# Substitutions in an antibody Fv directed at a Listeria LuxR family regulator

The target is a LuxR family transcriptional regulator from Listeria, or possibly one domain of it: MNIDNICASKLKAIIISEIKNNHYETLRYVLFSEKDMTPFAVHLFWEDGNFIVNSRDERSYVVGKSFEFNSFEEAKEKFFRTLFLSVKRNRSDVEEGYQADYPSPLWQK

The starting binder is an antibody Fv: VH: QITLKESGPTLVKPTQTLTLTCTVSGFSLTGNSVNWIRQPPGKALEWLGVIYQRDKKYYNAAFMSRLTITKDNSKNQVVLTMNNMDPVDTATYYCARGEFLGFSRYFKYWGQGTLVTVSS VL: DIQMTQSPSSLSASVGDRVTITCKASQDINILLAWYQQKPGKAPKLLIYDAVNRATGVPDRFSGSGYGTDFTFTISSLQPEDIATYFCQQAFSLPWTFGQGTKLEIK

Predicted starting complex, target first:
Amino acid sequence: MNIDNICASKLKAIIISEIKNNHYETLRYVLFSEKDMTPFAVHLFWEDGNFIVNSRDERSYVVGKSFEFNSFEEAKEKFFRTLFLSVKRNRSDVEEGYQADYPSPLWQK
Amino acid sequence: QITLKESGPTLVKPTQTLTLTCTVSGFSLTGNSVNWIRQPPGKALEWLGVIYQRDKKYYNAAFMSRLTITKDNSKNQVVLTMNNMDPVDTATYYCARGEFLGFSRYFKYWGQGTLVTVSS
Amino acid sequence: DIQMTQSPSSLSASVGDRVTITCKASQDINILLAWYQQKPGKAPKLLIYDAVNRATGVPDRFSGSGYGTDFTFTISSLQPEDIATYFCQQAFSLPWTFGQGTKLEIK
Repeated sequence: MNIDNICASKLKAIIISEIKNNHYETLRYVLFSEKDMTPFAVHLFWEDGNFIVNSRDERSYVVGKSFEFNSFEEAKEKFFRTLFLSVKRNRSDVEEGYQADYPSPLWQK
Repeated sequence: QITLKESGPTLVKPTQTLTLTCTVSGFSLTGNSVNWIRQPPGKALEWLGVIYQRDKKYYNAAFMSRLTITKDNSKNQVVLTMNNMDPVDTATYYCARGEFLGFSRYFKYWGQGTLVTVSS
Repeated sequence: DIQMTQSPSSLSASVGDRVTITCKASQDINILLAWYQQKPGKAPKLLIYDAVNRATGVPDRFSGSGYGTDFTFTISSLQPEDIATYFCQQAFSLPWTFGQGTKLEIK
């Protein structure tokens, strides 16, 4: 079962509004475009009756587990918690002397 | 092949200073951090400290007054120095490389460990 | 410091049994938790990272779940070679801290 384009646009708008409220505009994320190859992006998309959240590496391969939800609210919560973890990891990398995944002002406190 | 190996004395008297050397192979200390972790017999692991690739150090507060971690990048060696040893410091001492996996650092590569006994 | 409390301290089970071990963090650590296996005289072996991800080469009978403060480690069908002590570790903030371990024995 596929989500239609109008429903996807409404769900995107909700997430983008919350991205702005959290000041996450410079993070890499991809919404409802599963095959987008943006490195290090956090994805949220619809597949086979479920919302899917996963993270991508520098080659855009999925890192670890893809998480499945039948609820948009649960998927959205996981998506934002994953963005929070991205910020935490990249700040830690910079502090420890490693290179961050990509440039963002969020890596500075 | 990534390896770490601890070396140093296995018996230390109370009040003496322990010096352990972690020799690494298969990776560089200019690109990786090394942690010291100990395990008293039958007890939980205790993280002692880390030295990062750019020489920044963090120590566990419980040991900070008597603990020093240094390294020599060209010799692939990380050295733990722990002053004023006491019988409660008897433990197996490990060096371990912190791995970036997912969203944090976890310990995938460990040395075999060396048992240090502190007794008269 | 974040304290990690494991339950139970020891556990006896038969081959083929489902085994469950729990770990509780003293504060919210999100998913930043690992599970290790340690056999006598050996260094710990990383099994699970980020609460749910199996490390490379780890059999799929080992799994983890949880979020926040409450975490579960499961062996779906216990094998004889699984005799070991199992530890959780929080990876949220320094100092890294470990659970006291669960000693697993075969009946």

Binder residues are marked HC for the heavy chain and LC for the light chain, and numbering is sequential along each chain. Every structure, gain, loss and neutral effect described here is a computational estimate, not a measurement.

The site centres on a helical stretch of the target from Arg81 to Glu96 and the loop residues Gly97 and Tyr98 that follow it. Target Leu85 offers a hydrophobic surface to CDR-L1 and HC Phe103, while the acidic target residues Asp93, Glu95 and Glu96 face CDR-H2 and CDR-H3. CDR-L2 meets a second patch at target Gly64, Lys65 and Phe67. Each design is made from, and compared with, the parent sequence, meaning the best-ranked sequence so far.

## HC glycine 102 to alanine

Changing HC glycine 102 to alanine gives a design that ranks far worse, and the parent sequence is retained. This CDR-H3 glycine only grazes target Arg89, and the alanine design cannot be placed reliably on the target. So slight a contact does not explain the loss. The loop may need a backbone conformation that favors glycine, or may lack room for a side chain.

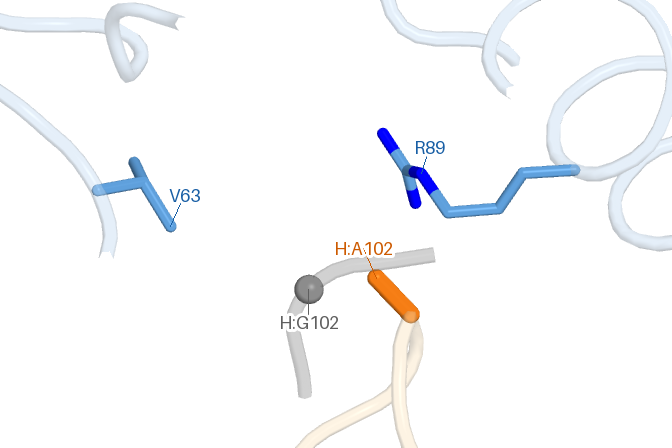
HC glycine 102 to alanine, overlaid on the parent pose near target Val63 and Arg89, with the old side chain gray, the new one orange and target residues blue. Only one of the repeated predictions is pictured each time, with dashes for its possible hydrogen bonds; some don't hold up in repeat predictions, and the text doesn't count them.

## HC phenylalanine 100 to asparagine

The substitution of HC phenylalanine 100 to asparagine ranks far worse and is discarded. From CDR-H3, the phenylalanine rests against target Arg89 and Asp93, whereas asparagine yields no dependable model of the complex. The shorter side chain probably cannot cover the same stretch of target surface.

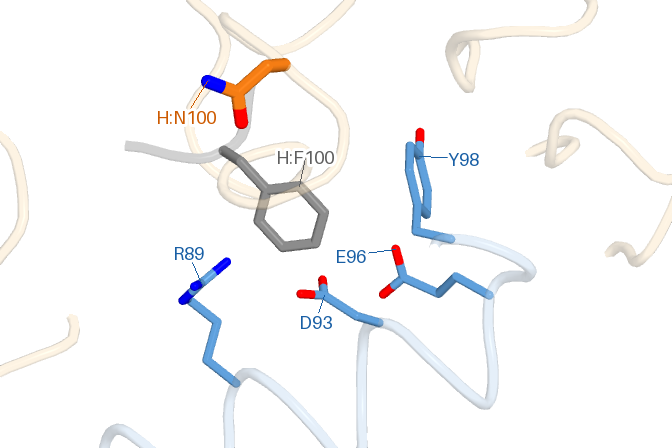
HC phenylalanine 100 to asparagine, overlaid on the parent pose with target Arg89, Asp93, Glu96 and Tyr98.

## HC glutamine 53 to arginine and tyrosine 58 to histidine

Together, HC glutamine 53 to arginine and HC tyrosine 58 to histidine rank better, and both CDR-H2 substitutions enter the parent sequence. HC Arg53 keeps the glutamine's hydrogen bond to the backbone of target Gly97 and its packing against Tyr98, but loses the hydrogen bond to Tyr98. HC His58 only brushes target Glu95, where the tyrosine both packed and hydrogen bonded. Elsewhere, HC Arg105 stops packing against target Glu96.

These contacts do not account for the gain. Added positive charge near the acidic patch may help, but this design alone cannot separate the two substitutions.

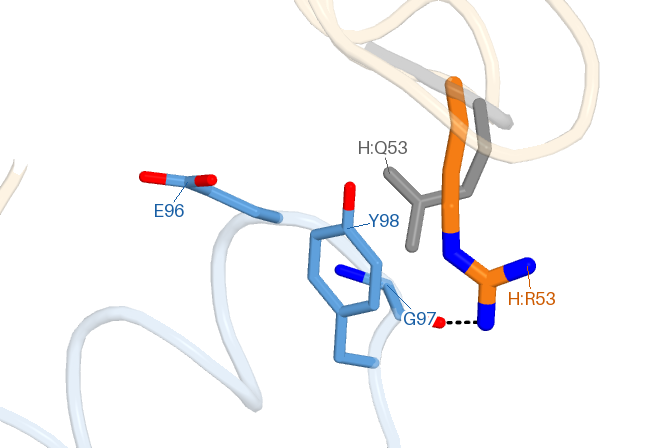
HC glutamine 53 to arginine beside target Glu96, Gly97 and Tyr98.

## LC leucine 32 to phenylalanine

With LC leucine 32 changed to phenylalanine, the design ranks far worse, so leucine stays. This CDR-L1 residue lies against Leu85 and Lys88 on the target helix, and with phenylalanine the binding geometry becomes uncertain. Both side chains are hydrophobic, which suggests that the difficulty is the size and rigid shape of the ring.

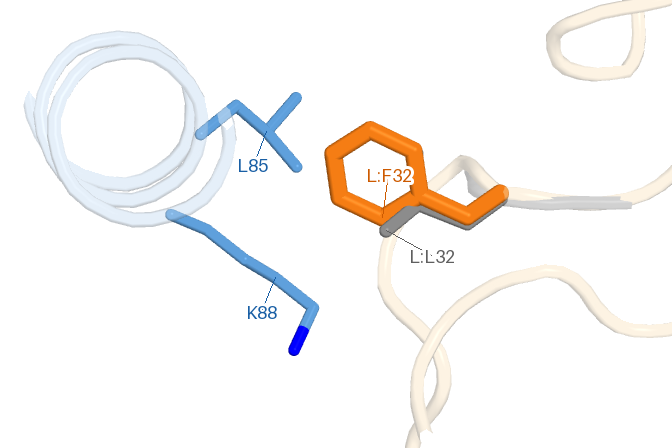
LC leucine 32 to phenylalanine, superimposed on the parent pose with target Leu85 and Lys88.

## HC lysine 56 to phenylalanine and phenylalanine 103 to leucine

A design combining HC lysine 56 to phenylalanine with HC phenylalanine 103 to leucine ranks far worse, and neither is kept. In the parent sequence, HC Lys56 of CDR-H2 packs against target Glu95 and forms a salt bridge with it, while HC Phe103 of CDR-H3 covers target Thr82 and Leu85. No trustworthy complex emerges for the pair. The cause could be the lost charge, the lost aromatic ring or both.

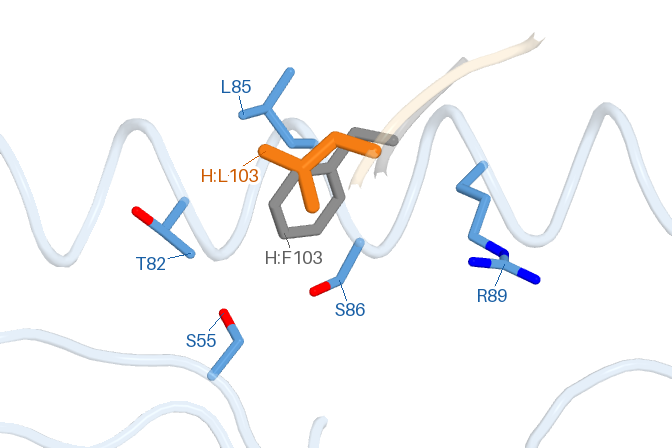
HC phenylalanine 103 to leucine, overlaid on the parent pose among target Ser55, Thr82, Leu85, Ser86 and Arg89.

## HC phenylalanine 103 to glutamate

HC phenylalanine 103 to glutamate ranks far worse, leaving the parent sequence unchanged. The ring that lies on target Thr82 and Leu85 gives way to a carboxylate, and the prediction no longer settles on a clear arrangement. Removing water from a charged group is costly beside a leucine, so this position probably needs a broad, nonpolar side chain.

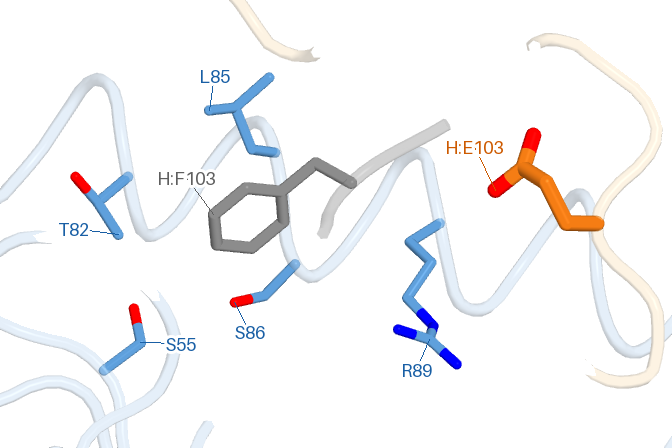
HC phenylalanine 103 to glutamate, overlaid on the parent pose among target Ser55, Thr82, Leu85, Ser86 and Arg89.

## LC valine 52 to tyrosine

Changing LC valine 52 to tyrosine produces a design that ranks better and becomes the parent sequence. Both side chains at this CDR-L2 position pack against target Lys65 and Phe67, so the partners are the same. The gain may lie in how well they are covered, since an aromatic ring can lie along the aliphatic part of a lysine and against another ring more extensively than valine can.

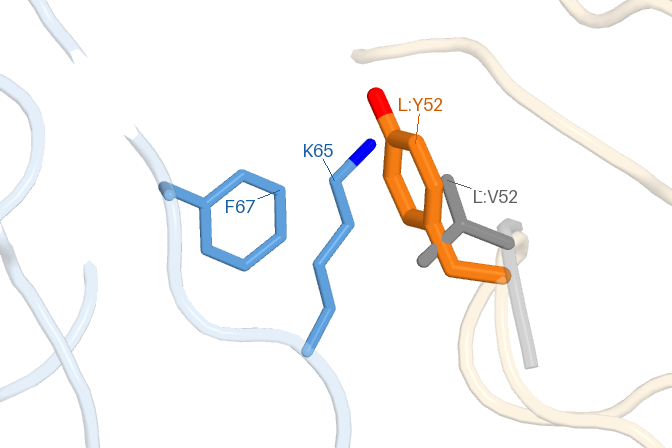
LC valine 52 to tyrosine beside target Lys65 and Phe67.

## HC histidine 58 to tyrosine

Returning HC histidine 58 to tyrosine leaves the ranking about the same, and histidine is retained. Tyrosine restores a hydrogen bond to target Glu95, which the histidine scarcely reaches, but the bond brings no evident benefit. By inference, the earlier gain from the CDR-H2 pair owes more to HC Arg53 than to HC His58.

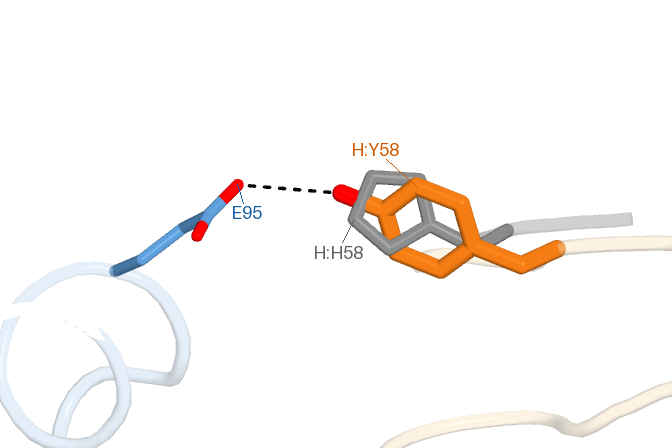
HC histidine 58 to tyrosine beside target Glu95.

## HC tyrosine 52 to methionine

The design carrying HC tyrosine 52 to methionine ranks far worse and is set aside. The tyrosine, in CDR-H2, leans on target Glu96, while the methionine design has no well-defined position on the target. A flexible side chain may be a poor replacement for a flat ring, which could also help to shape the loop.

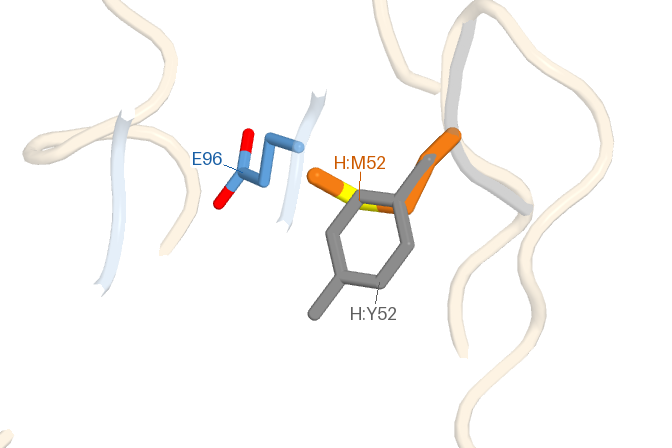
HC tyrosine 52 to methionine, superimposed on the parent pose with target Glu96.

## HC tyrosine 52 to arginine

HC tyrosine 52 to arginine also ranks far worse, so tyrosine remains. In principle arginine could turn the packing against target Glu96 into a salt bridge, but no reliable complex is predicted. Together with the methionine result, this suggests that the shape of tyrosine matters more here than complementary charge.

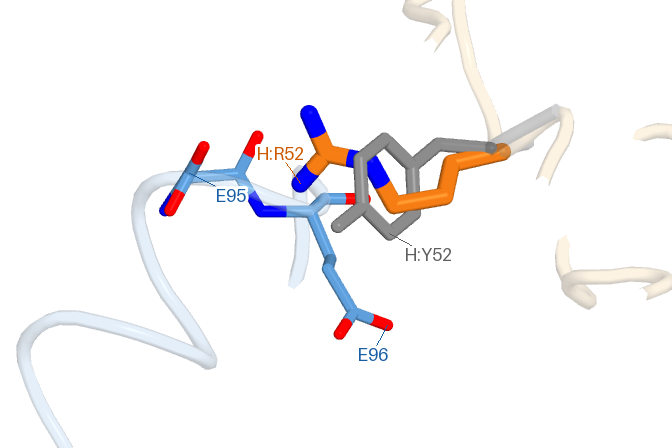
HC tyrosine 52 to arginine, superimposed on the parent pose with target Glu95 and Glu96.

## HC arginine 54 to asparagine

With HC arginine 54 changed to asparagine, the design ranks far better and is adopted as the parent sequence. The CDR-H2 arginine only packs against target Gly97. Asparagine keeps that contact, adds packing against Glu96 and hydrogen bonds to the backbone of Glu95 and Glu96.

Backbone carbonyls at the end of a helix often lack partners within it, and a short amide is well suited to supply them. This fit probably explains why giving up a positive charge is favorable even beside acidic residues.

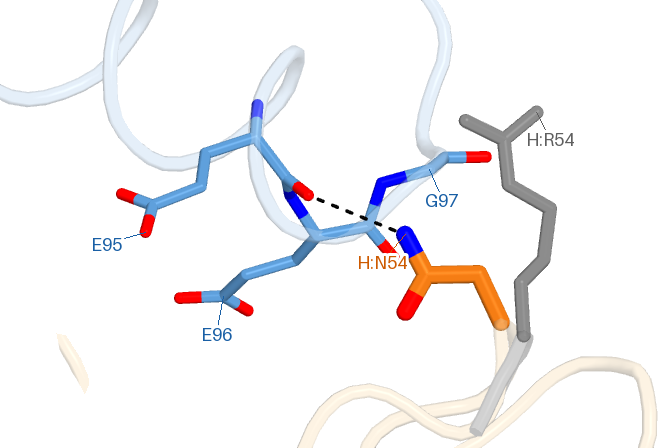
HC arginine 54 to asparagine beside target Glu95, Glu96 and Gly97.

## HC phenylalanine 100 to arginine

The substitution of HC phenylalanine 100 to arginine ranks better and is carried forward. In the parent sequence, the phenylalanine now lies against target Asp93 and Tyr98. Arginine preserves the Tyr98 contact and forms a salt bridge with Asp93, although HC Phe103 loses its contact with target Thr82. Unlike asparagine at this position, arginine appears long enough to maintain packing, and it also brings a complementary charge.

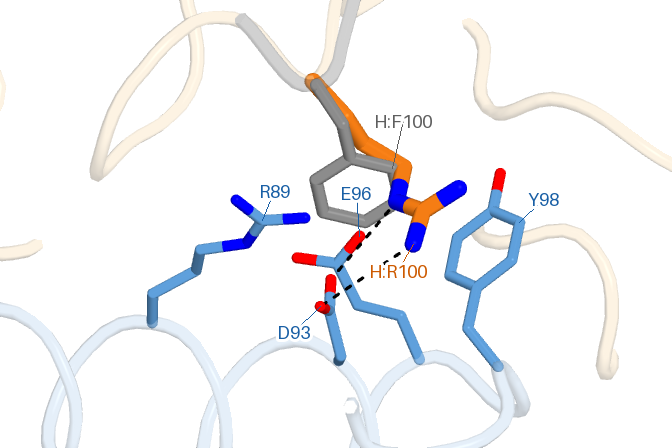
HC phenylalanine 100 to arginine with target Arg89, Asp93, Glu96 and Tyr98.

## HC lysine 56 to arginine

Changing HC lysine 56 to arginine has a neutral effect on the ranking, and lysine is kept. By this stage the lysine makes only marginal contact with target Glu95. Arginine packs against that residue without forming a salt bridge, and the closer contact seems to contribute little.

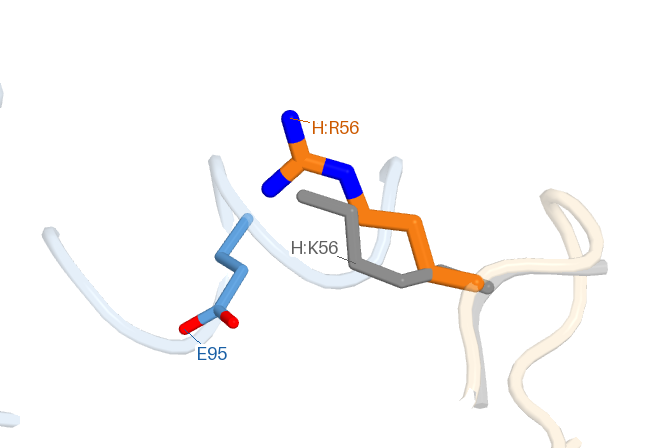
HC lysine 56 to arginine beside target Glu95.

## HC phenylalanine 103 to tryptophan

HC phenylalanine 103 to tryptophan ranks about level with the parent sequence and is not adopted. Phenylalanine contacts target Leu85 and Ser86, and tryptophan extends this to Ser55, Thr82 and Arg89. The site accommodates a larger aromatic group, but phenylalanine probably supplies the packing that matters already.

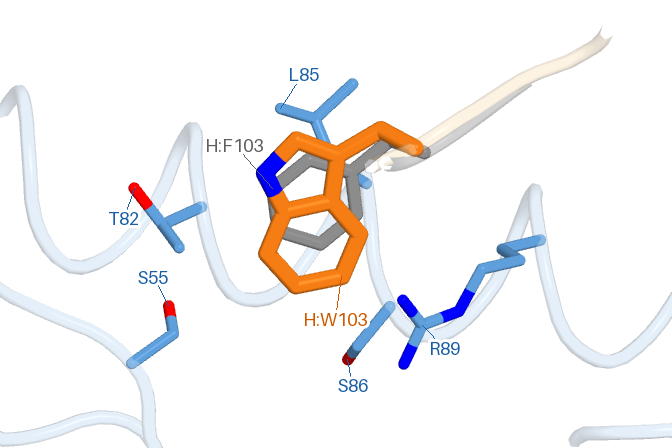
HC phenylalanine 103 to tryptophan among target Ser55, Thr82, Leu85, Ser86 and Arg89.

## HC asparagine 54 to tyrosine and glycine 102 to arginine

Combining HC asparagine 54 to tyrosine with HC glycine 102 to arginine gives a design that ranks far worse, and both are dropped. The first removes the amide that bonds to the backbone of target Glu95 and Glu96. The second puts a large cation where glycine just meets target Arg89. The resulting complex is too uncertain to interpret, and earlier results at both positions suggest that either substitution could be responsible.

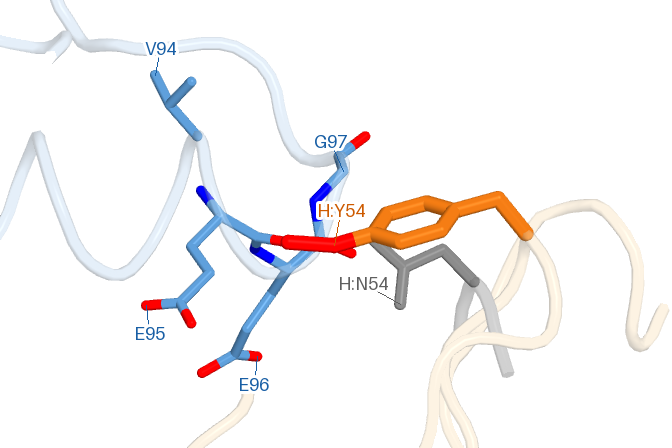
HC asparagine 54 to tyrosine, overlaid on the parent pose with target Val94, Glu95, Glu96 and Gly97.

## HC lysine 56 to phenylalanine

On its own, HC lysine 56 to phenylalanine ranks about the same, and the parent sequence stands. The ring packs against target Glu95, which the lysine hardly contacts. This tolerance points to HC Leu103 as the likelier cause of the loss when the two were combined. The inference is tentative, because HC Lys56 still formed a salt bridge in that earlier background.

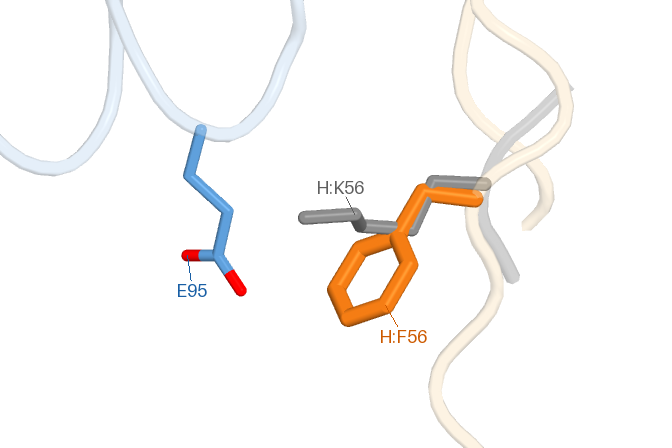
HC lysine 56 to phenylalanine beside target Glu95.

## The resulting sequence and the preferences of the site

The best-ranked design overall is: VH: QITLKESGPTLVKPTQTLTLTCTVSGFSLTGNSVNWIRQPPGKALEWLGVIYRNDKKHYNAAFMSRLTITKDNSKNQVVLTMNNMDPVDTATYYCARGERLGFSRYFKYWGQGTLVTVSS VL: DIQMTQSPSSLSASVGDRVTITCKASQDINILLAWYQQKPGKAPKLLIYDAYNRATGVPDRFSGSGYGTDFTFTISSLQPEDIATYFCQQAFSLPWTFGQGTKLEIK

It ranks far better than the start and has a confidently predicted interface. It carries HC glutamine 53 to arginine, HC arginine 54 to asparagine, HC tyrosine 58 to histidine, HC phenylalanine 100 to arginine and LC valine 52 to tyrosine.

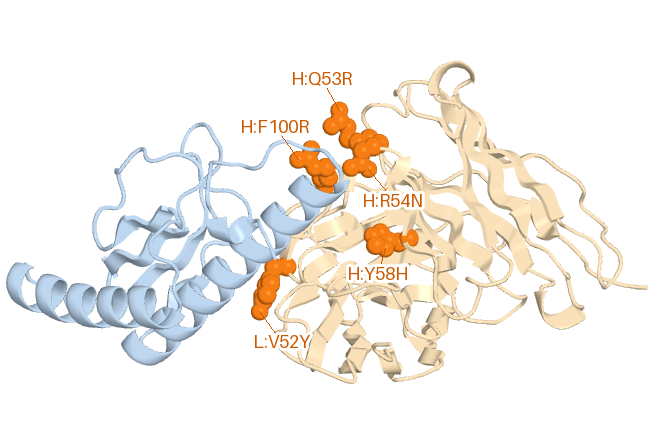
The whole final complex, with the target pale blue, the binder pale orange and side chains that differ from the start shown as orange spheres.

At the acidic end of the target helix, the predictions favor positive charge at particular positions. HC Arg100 pairs with target Asp93, HC Arg105 pairs with Asp93 and Glu96, and HC Arg53 engages the adjoining Gly97 and Tyr98. Charge is not favored everywhere: HC position 54 does best with a short amide that bonds to the target backbone, and HC position 52 with tyrosine against Glu96. HC positions 56 and 58, both near target Glu95, are more tolerant.

Around target Leu85, the predictions favor nonpolar side chains of suitable shape, with an aromatic ring at HC position 103 and leucine at LC position 32. Against target Lys65 and Phe67, they prefer tyrosine to valine at LC position 52. LC Asp28, Asn30 and Tyr67 also meet target Arg81, and LC Phe92 meets Phe84 and Lys88, although these positions, like HC Arg105, are untested.

The predictions argue against adding a side chain at HC Gly102, placing a short polar residue at HC position 100 or an acid at HC position 103, enlarging LC Leu32 to a ring, and exchanging HC Tyr52 for a flexible side chain.